# Side-chain edits at the interface of a minibinder and a Synechococcales secreted protein

The target was a putative conserved secreted protein from Synechococcales.

Target sequence: MTALAVIAGTGSLAVTPLVAQAAVPAAQVRALNLARNTAVTENGGLSVYRPQPCMFQTSSGGGDCLVQNDPSGYTFQFLGGSPGWPEDGSDATTETEIQISPDGRTVDSIIYNGSPR

Starting minibinder sequence: GKKKPNLHLLYEKDEKLYTIDAFERKEGEPFEAFVDVLYPDGSFNESEKRFESVEEALKKAKEAGLTLLSMEIEEVEVEQ

This is the structural model for those sequences.
């Protein structure tokens, strides 16, 4: 989801939150990429595994896949399936939960990777 | 503040996926981009590159033979 925020106001009287959303920090984008790439590695590569589409939505920092974002880092939780999923209507076959360090450079924990819970 | 696009690209070549996430750090400076390559066997490579412009990044990707799968543009205010 891309939020397009065009803000031209400079007056102090307009204390309305017209800004659609704050920019996604670069560390969060890196964290999303690392979490997604790690899941692909753990689940056998793109020839057999597709992560949930929100794990490719770097403009939103992972969207609904981001379940924790605080000083300890980023936690992503997402489904996965075979190639063609989810567009082909098949069921998810995998669920993954991964915590990434605050700078987005280290996998701190693979909390879960297995059948959907 | 000035409004600058962040650019998020997904490319494919030879069954590899490339994610390119480009950010303008400061006005007048090159864009910083994260370039990740994801391979069919599950290995991946992470790198950071710099481009003078979004147009240069797109041109270089096309010259490298990458096929664009998706593009997302986010307009954000740059901190002053």
């Amino acid at each position: 989801m891309t939020a397009l925020a065009v803000i031209a106001g400079t007056g102090s009287l307009a204390v309305t939150p017209l800004v659609a959303q704050a920019a996604v920090p670069a560390a969060q984008v890196r964290a999303l990429n690392l979490a997604r790439n790690t899941a692909v590695t753990e689940n056998g590569g793109l020839s057999v595994y597709r992560p949930q589409p929100c794990m490719f939505q770097t403009s939103s920092g992972g969207g609904d896949c981001l379940v924790q974002n605080d000083p300890s880092g980023y936690t992503f939780q997402f489904l996965g399936g075979s190639p063609g999923w989810p567009e082909d209507g098949s069921d998810a076959t995998t669920e993954t939960e991964i915590q990434i360090s605050p700078d987005g450079r280290t996998v701190d924990s693979i909390i879960y990777n297995g059948s959907p819970r | 503040g000035k409004k600058k696009p962040n650019l998020h690209l997904l490319y494919e070549k030879d069954e590899k996926l490339y994610t390119i996430d480009a950010f303008e750090r400061k006005e007048g400076e090159p864009f910083e981009a994260f370039v990740d390559v994801l391979y069919p066997d599950g290995s991946f490579n992470e790198s950071e590159k710099r481009f003078e412009s979004v147009e240069e990044a797109l041109k270089k990707a096309k010259e490298a033979g990458l096929t664009l799968l998706s593009m997302e543009i986010e307009e954000v205010e740059v901190e002053q």

All structures and binding effects described here were computed, and they await experimental confirmation.

## The central strands and the target helices

In trial 1, the binder received T19S/F34E/F44W/E72D, and its predicted affinity fell sharply relative to the starting design. Binder T19 and E72 had formed hydrogen bonds with target R36 and S59, respectively. Binder F34 had rested against target A26, V29 and R30, and binder F44 against target L34 and N37. The variant could not be placed reliably on the target, so its new contacts were unknown and no single edit could be blamed. The starting design remained the parent sequence, meaning the best design so far and the basis for the next trial.

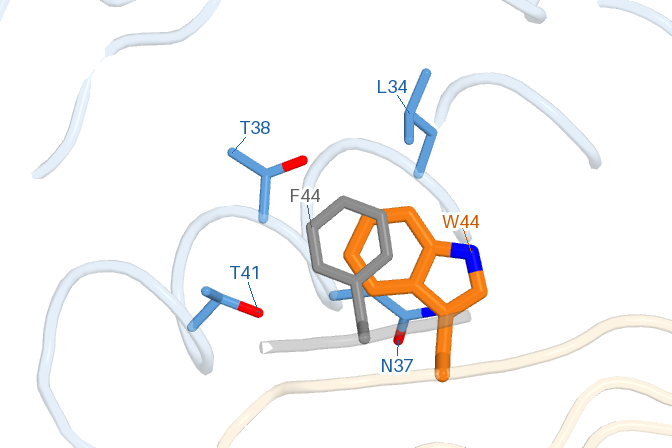
Binder edit F44W is shown near target L34, N37, T38 and T41, with the old side chain in gray, the new one in orange and target residues in blue. The close-ups each come from a single predicted structure, whose polar contacts are dashed; the text follows the consensus of the predictions, so the two can differ.

Trial 2 evaluated H8Q/F34Y, which was predicted to hurt binding severely. Binder H8 had lain against target T58 and S59 while hydrogen bonding to the threonine. Glutamine retains hydrogen-bonding groups but lacks the flat ring, and tyrosine would have brought a hydroxyl toward the partly nonpolar patch around target V29. Either could have mattered, but no dependable complex emerged to distinguish them.

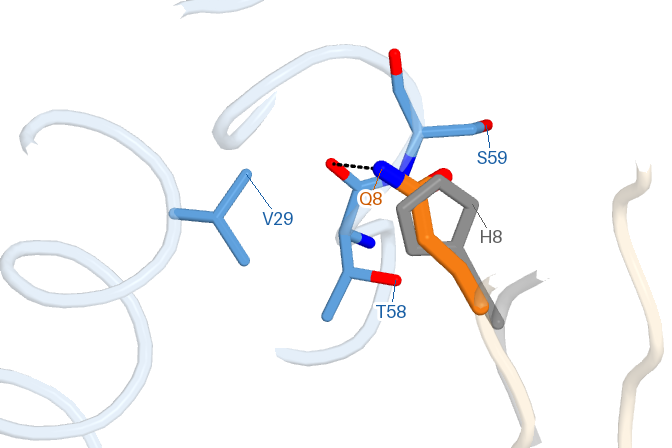
Binder edit H8Q is shown beside target V29, T58 and S59.

In the model, D21Y/L38S (trial 3) appeared to leave the binder much worse at binding. Binder Y21 kept the aspartate's contact with target V29 but lost its packing and hydrogen bond with target T58. Binder L38 had packed against target N37, V40 and L46, whereas the smaller serine hydrogen bonded to N37, still met L46 and no longer reached V40. The binder also shifted, separating its F23 and F34 from target V29 and breaking the salt bridge between its E48 and target R30. Reduced nonpolar packing and the lost bond to target T58 were both plausible causes.

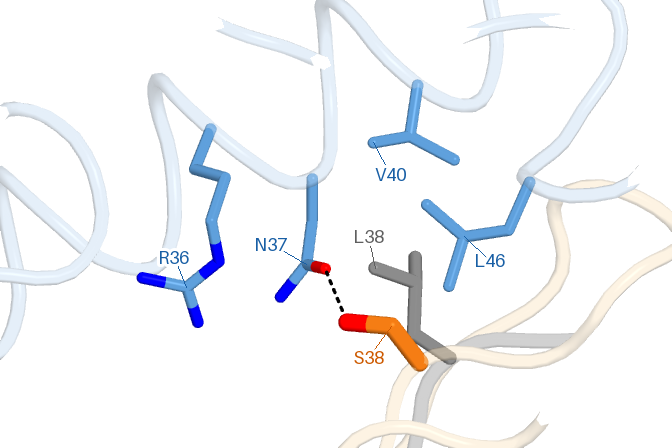
Binder edit L38S is shown among target R36, N37, V40 and L46.

## The loop beside target G45 and its neighboring strands

Trial 4 examined F23Y/L38Q/D41Y/E77M, and the prediction was greatly reduced binding. In the parent sequence, F23 contacted target V29, binder D41 grazed target G44 and G45, and binder E77 had no lasting partner. The variant's position was uncertain, although a polar amide at binder position 38 may have suited target V40 and L46 as poorly as serine seemed to.

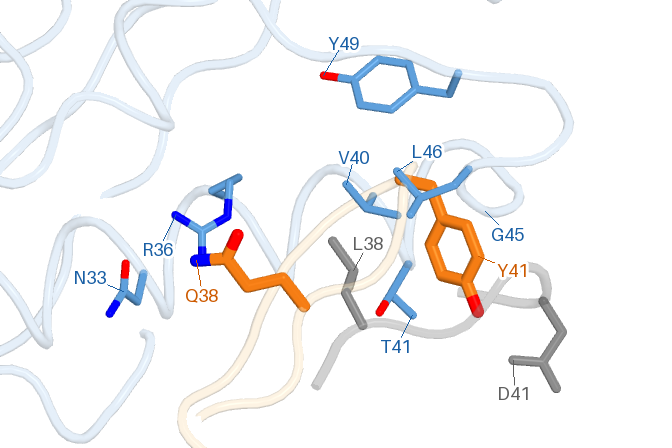
Binder edits L38Q/D41Y are overlaid on the parent sequence's pose near target R36, V40, G45 and L46.

The F23M/D41H variant of trial 5 was computed to bind far more weakly than the parent sequence. A flexible chain replaced the aromatic ring facing target V29, and the binder loop near target G44 and G45 lost a negative charge. Aspartate often stabilizes turns, so binder D41 may have mattered for loop shape despite its slight contact. No reliable bound structure was available to test this idea.

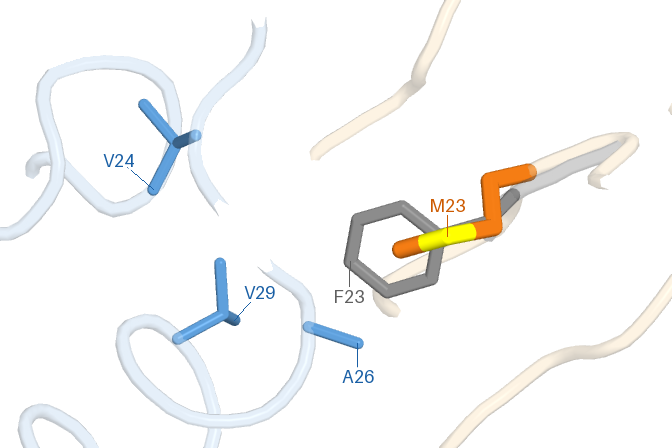
Binder edit F23M is overlaid on the parent sequence's pose beside target V24, A26 and V29.

Following K3Y/Y39I/G42L/E48W in trial 6, modelled affinity decreased steeply. Binder E48 had formed salt bridges with target R30 and R105, which tryptophan cannot reproduce. The backbone of binder G42 had hydrogen bonded to target T41, in a geometry that leucine might have disfavored. Binder Y39 had only brushed target L46, and binder K3 had made no sustained contact. With the variant's placement unresolved, the loss could not be divided among the edits.

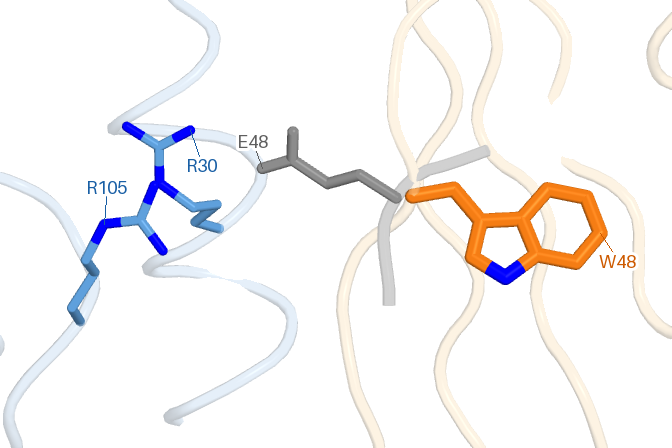
Binder edit E48W is shown with target R30 and R105.

## Polar contacts around target N37 and T58

Binding was evaluated for H8F/D21N/F34E/I73L in trial 7 and was predicted to suffer greatly. Binder H8 and D21 had both hydrogen bonded to target T58. Phenylalanine cannot make that side-chain bond, and asparagine lacks the aspartate's charge, so this polar attachment may have weakened. F34E also removed the ring beside target V29, while binder I73 had lain outside the stable interface. No well-defined complex was obtained.

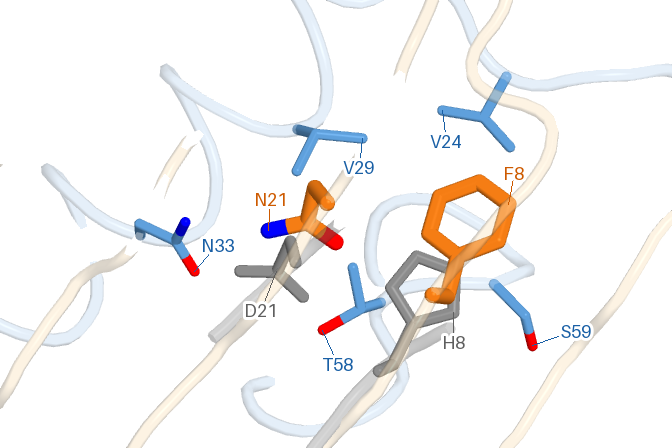
Binder edits H8F/D21N are shown near target V29, N33, T58 and S59.

In trial 8, F34Y/D36K/F44Y/E75W appeared to make the modelled binder far poorer at binding. Binder D36 had packed against target N33 and hydrogen bonded to target N37. Lysine reversed its charge near target R36, making repulsion one possible explanation. The tyrosines added hydroxyls to rings that had faced the same target helix, and binder E75 had held no regular contact. The variant's own contacts could not be established.

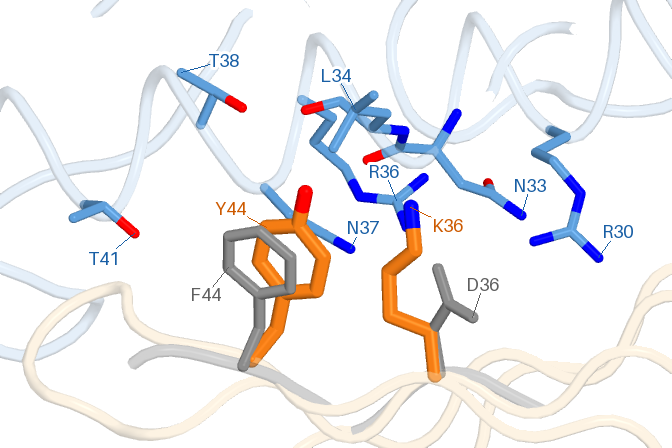
Binder edits D36K/F44Y are overlaid on the parent sequence's pose near target N33, L34, R36 and N37.

For D36S/N45E/V76E/V78E, examined in trial 9, the prediction was a large loss of binding. Serine at binder position 36 may have been too short to reach target N37, and V76E put a charge where valine had met the methyl group of target A23. Binder N45 and V78 had lacked consistent partners. These explanations remained tentative because the variant had no clear binding position.

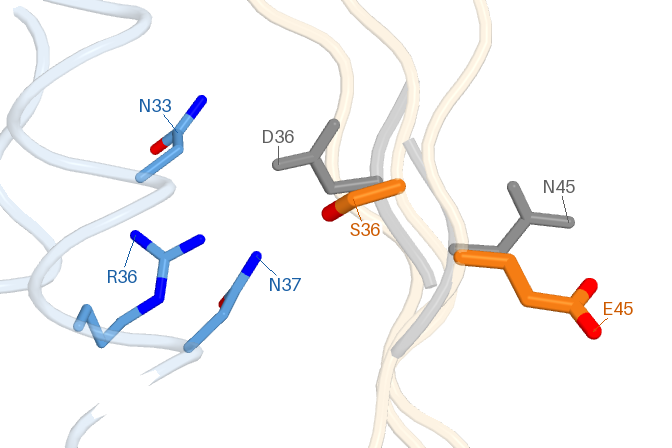
Binder edits D36S/N45E are overlaid on the parent sequence's pose with target N33, R36 and N37.

Trial 10 evaluated H8N/D36S, and this binder was expected to bind much more weakly than the parent sequence. Both replacements were polar but smaller than the residues that had bonded to target T58 and N37. Although the complex could not be modelled with confidence, the result suggested that polarity alone was insufficient at one or both sites.

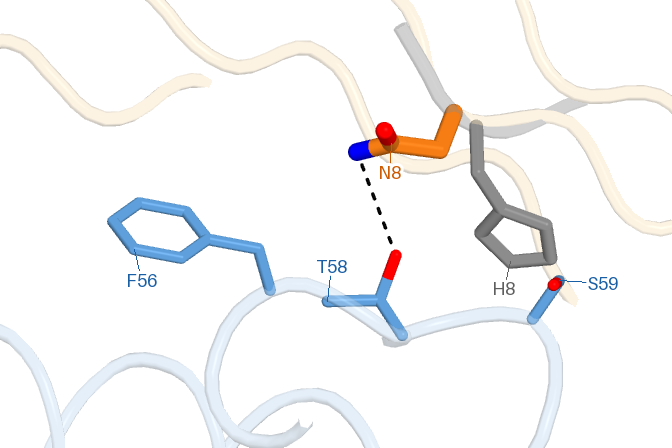
Binder edit H8N is shown beside target F56, T58 and S59.

## The flanks near target A23, F56 and G45

With V76Y/V78E in trial 11, predicted affinity increased over that of the parent sequence. Binder V76 had packed against target A23, whereas the larger tyrosine only skimmed it, and binder position 78 made no persistent contact before or after. The binder shifted, and its F34 lost contact with target V29. These contacts did not explain the gain. Both edits were carried forward into the new parent sequence.

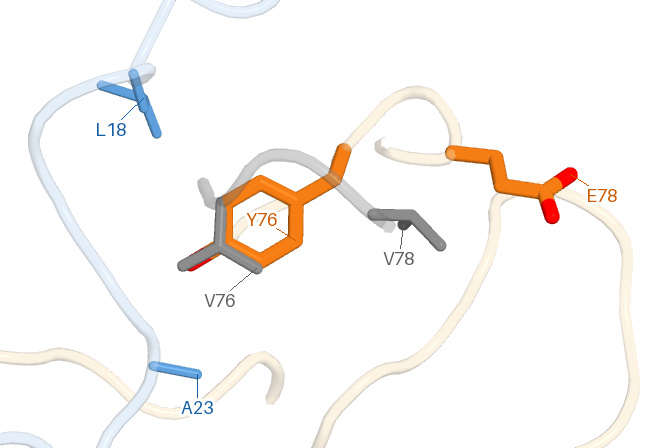
Binder edits V76Y/V78E are shown with target L18 and A23, with the old binder overlaid on the new pose.

Trial 12 assessed L10V/Q80E, which substantially impaired computed binding. Binder L10 had packed against target F56, but the shorter valine scarcely reached the ring. Binder position 80 had no stable contact in either form. Lost hydrophobic packing was therefore the likelier cause, although L10V was not tested alone, and the parent sequence was retained.

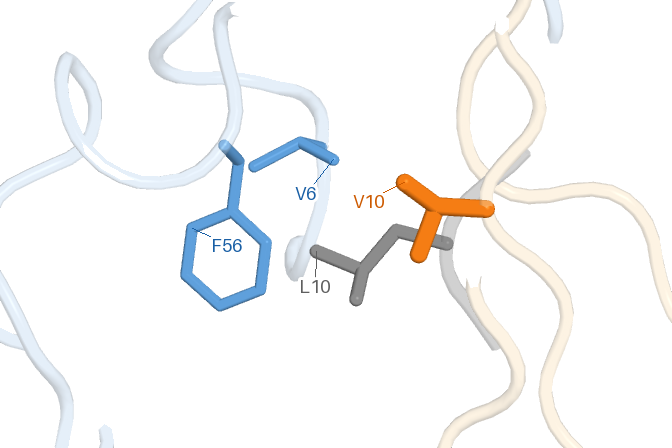
Binder edit L10V is shown with target V6 and F56.

In the model, E27Q/D41H (trial 13) appeared to leave the binder far less able to bind. Both edits removed negative charges from binder loops, where E27 had made no regular contact and D41 had lightly touched target G44 and G45. Those sparse contacts did not account for the result, and the variant could not be positioned reliably. Every variant replacing binder D41 had fared poorly, which was consistent with a structural role, though other edits were always present.

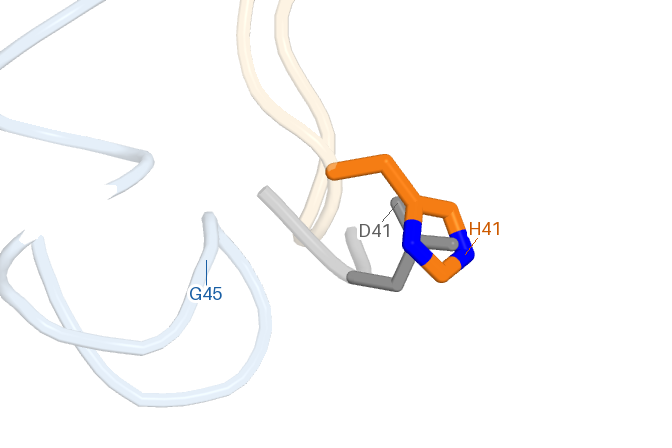
Binder edit D41H is overlaid on the parent sequence's pose near target G45.

## The helix face from target R30 to N37

Trial 14 examined K4L/T19Q/F34E/F44W, and the prediction was enhanced binding. In this parent sequence, T19 only grazed target N33 and R36. The longer glutamine packed against target R36 and T58 and hydrogen bonded to the latter. Binder W44 kept the phenylalanine's contacts with target L34 and N37, while binder E34 gave up packing against target A26 and R30 for slight contact with R30 and N33. Binder position 4 remained without a steady partner.

The binder also moved. Its D36 gained a salt bridge with target R36, its L38 packed against that arginine, and its Y39 formed a backbone hydrogen bond with the backbone of target L46, while its E48 lost the bridge to target R105. F34E and F44W had both appeared in trial 1, so their effect evidently depended on the accompanying residues, or other edits had caused that loss. The reach of glutamine, compared with serine or threonine, offered a plausible but unisolated explanation for the gain. All four edits entered the parent sequence.

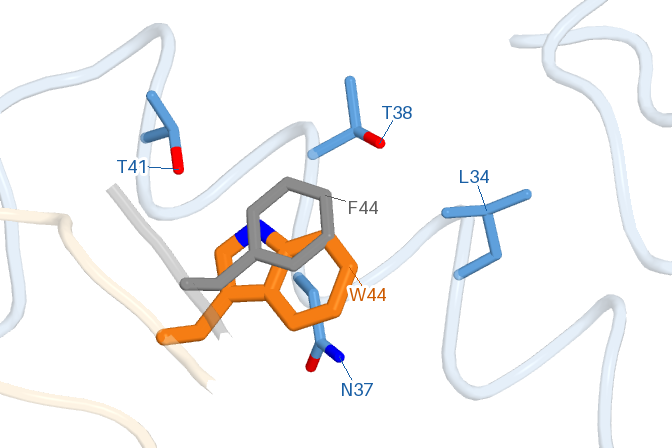
Binder edit F44W is shown against target L34, N37, T38 and T41.

## The binder termini and the edge near target S59

The P5F/Q80E variant of trial 15 was predicted to bind more strongly than the parent sequence. Neither position engaged the target consistently before or after, and the salt bridge from binder D36 to target R36 disappeared, so the contacts left the improvement unexplained. Removing proline might have regularized the binder's first strand. Both edits were carried forward, and the presence of Q80E here further implicated L10V in trial 12.

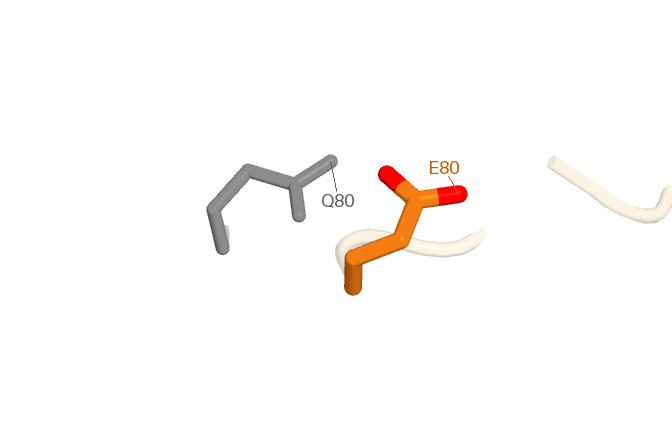
Binder edit Q80E is shown with no target residue near enough to be drawn.

After E15W/W44H/S70V/E72Q in trial 16, computed affinity dropped far below that of the parent sequence. Histidine offered a smaller, more polar ring to target L34 and N37 than tryptophan had. E72Q neutralized a binder residue that had packed against and hydrogen bonded to target S59. Binder E15 had made only glancing contact with target L46, and binder S70 had made none that lasted. The edits at positions 44 and 72 were thus reasonable suspects, but no trustworthy complex was obtained, and none of the edits was kept.

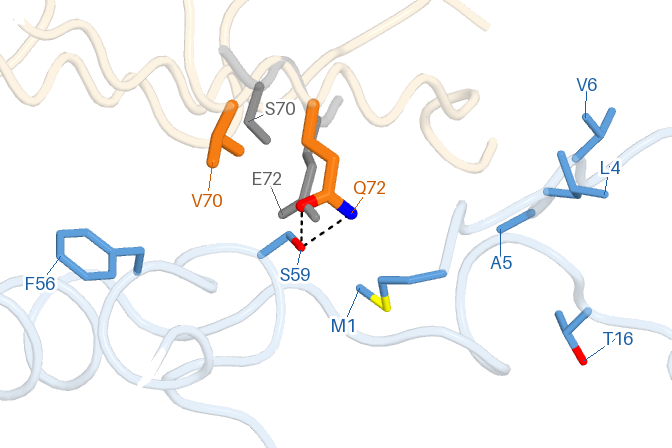
Binder edits S70V/E72Q are shown with nearby target residues including M1, V6, F56 and S59.

## The interface as a whole

The best design came from trial 15 and carried K4L/P5F/T19Q/F34E/F44W/V76Y/V78E/Q80E. It was predicted to bind far better than the starting design, and its interface was modelled with confidence.

Final minibinder sequence: GKKLFNLHLLYEKDEKLYQIDAFERKEGEPFEAEVDVLYPDGSWNESEKRFESVEEALKKAKEAGLTLLSMEIEEYEEEE

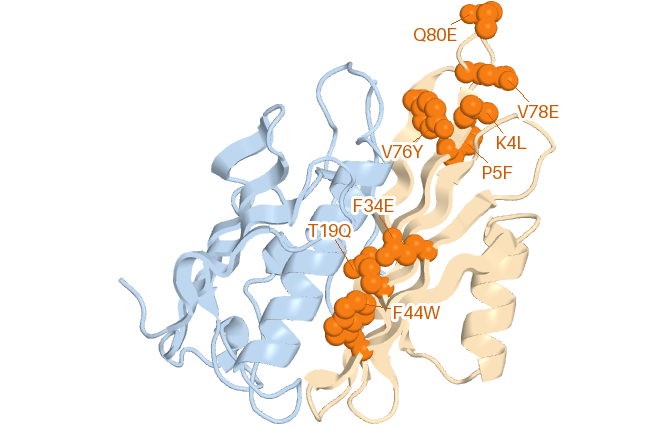
The final complex is shown with the target in pale blue, the binder in pale orange and the side chains that differ from the start as orange spheres.

The predictions favored a binder sheet with nonpolar side chains large enough to cover the target's hydrophobic patches. Binder L10 and L17 met target F56, binder L38 met target V40, L46 and F56, and binder F23 covered target A26 and V29. Phenylalanine or tryptophan at binder position 44 suited target L34 and N37, and binder Y76 rested on target A23 in the final complex.

They also favored polar side chains with sufficient reach: binder H8, Q19 and D21 around target T58, binder D36 at target N37, and binder E72 at target S59. Binder E74 bonded to the backbone of target V24, while the backbone of binder Y39, P40 and G42 engaged target L46, S47 and T41. Neither the ring at binder position 34 nor the salt bridges of binder E48 featured in the final interface.

Because edits always came in groups, the cautions remained inferences. The predictions disfavored variants that shortened binder L10, made L38 polar, replaced H8, D21, F23, D36 or E72, or altered the turn at D41 and G42. They favored keeping those binder residues while extending a polar side chain from position 19 toward target T58.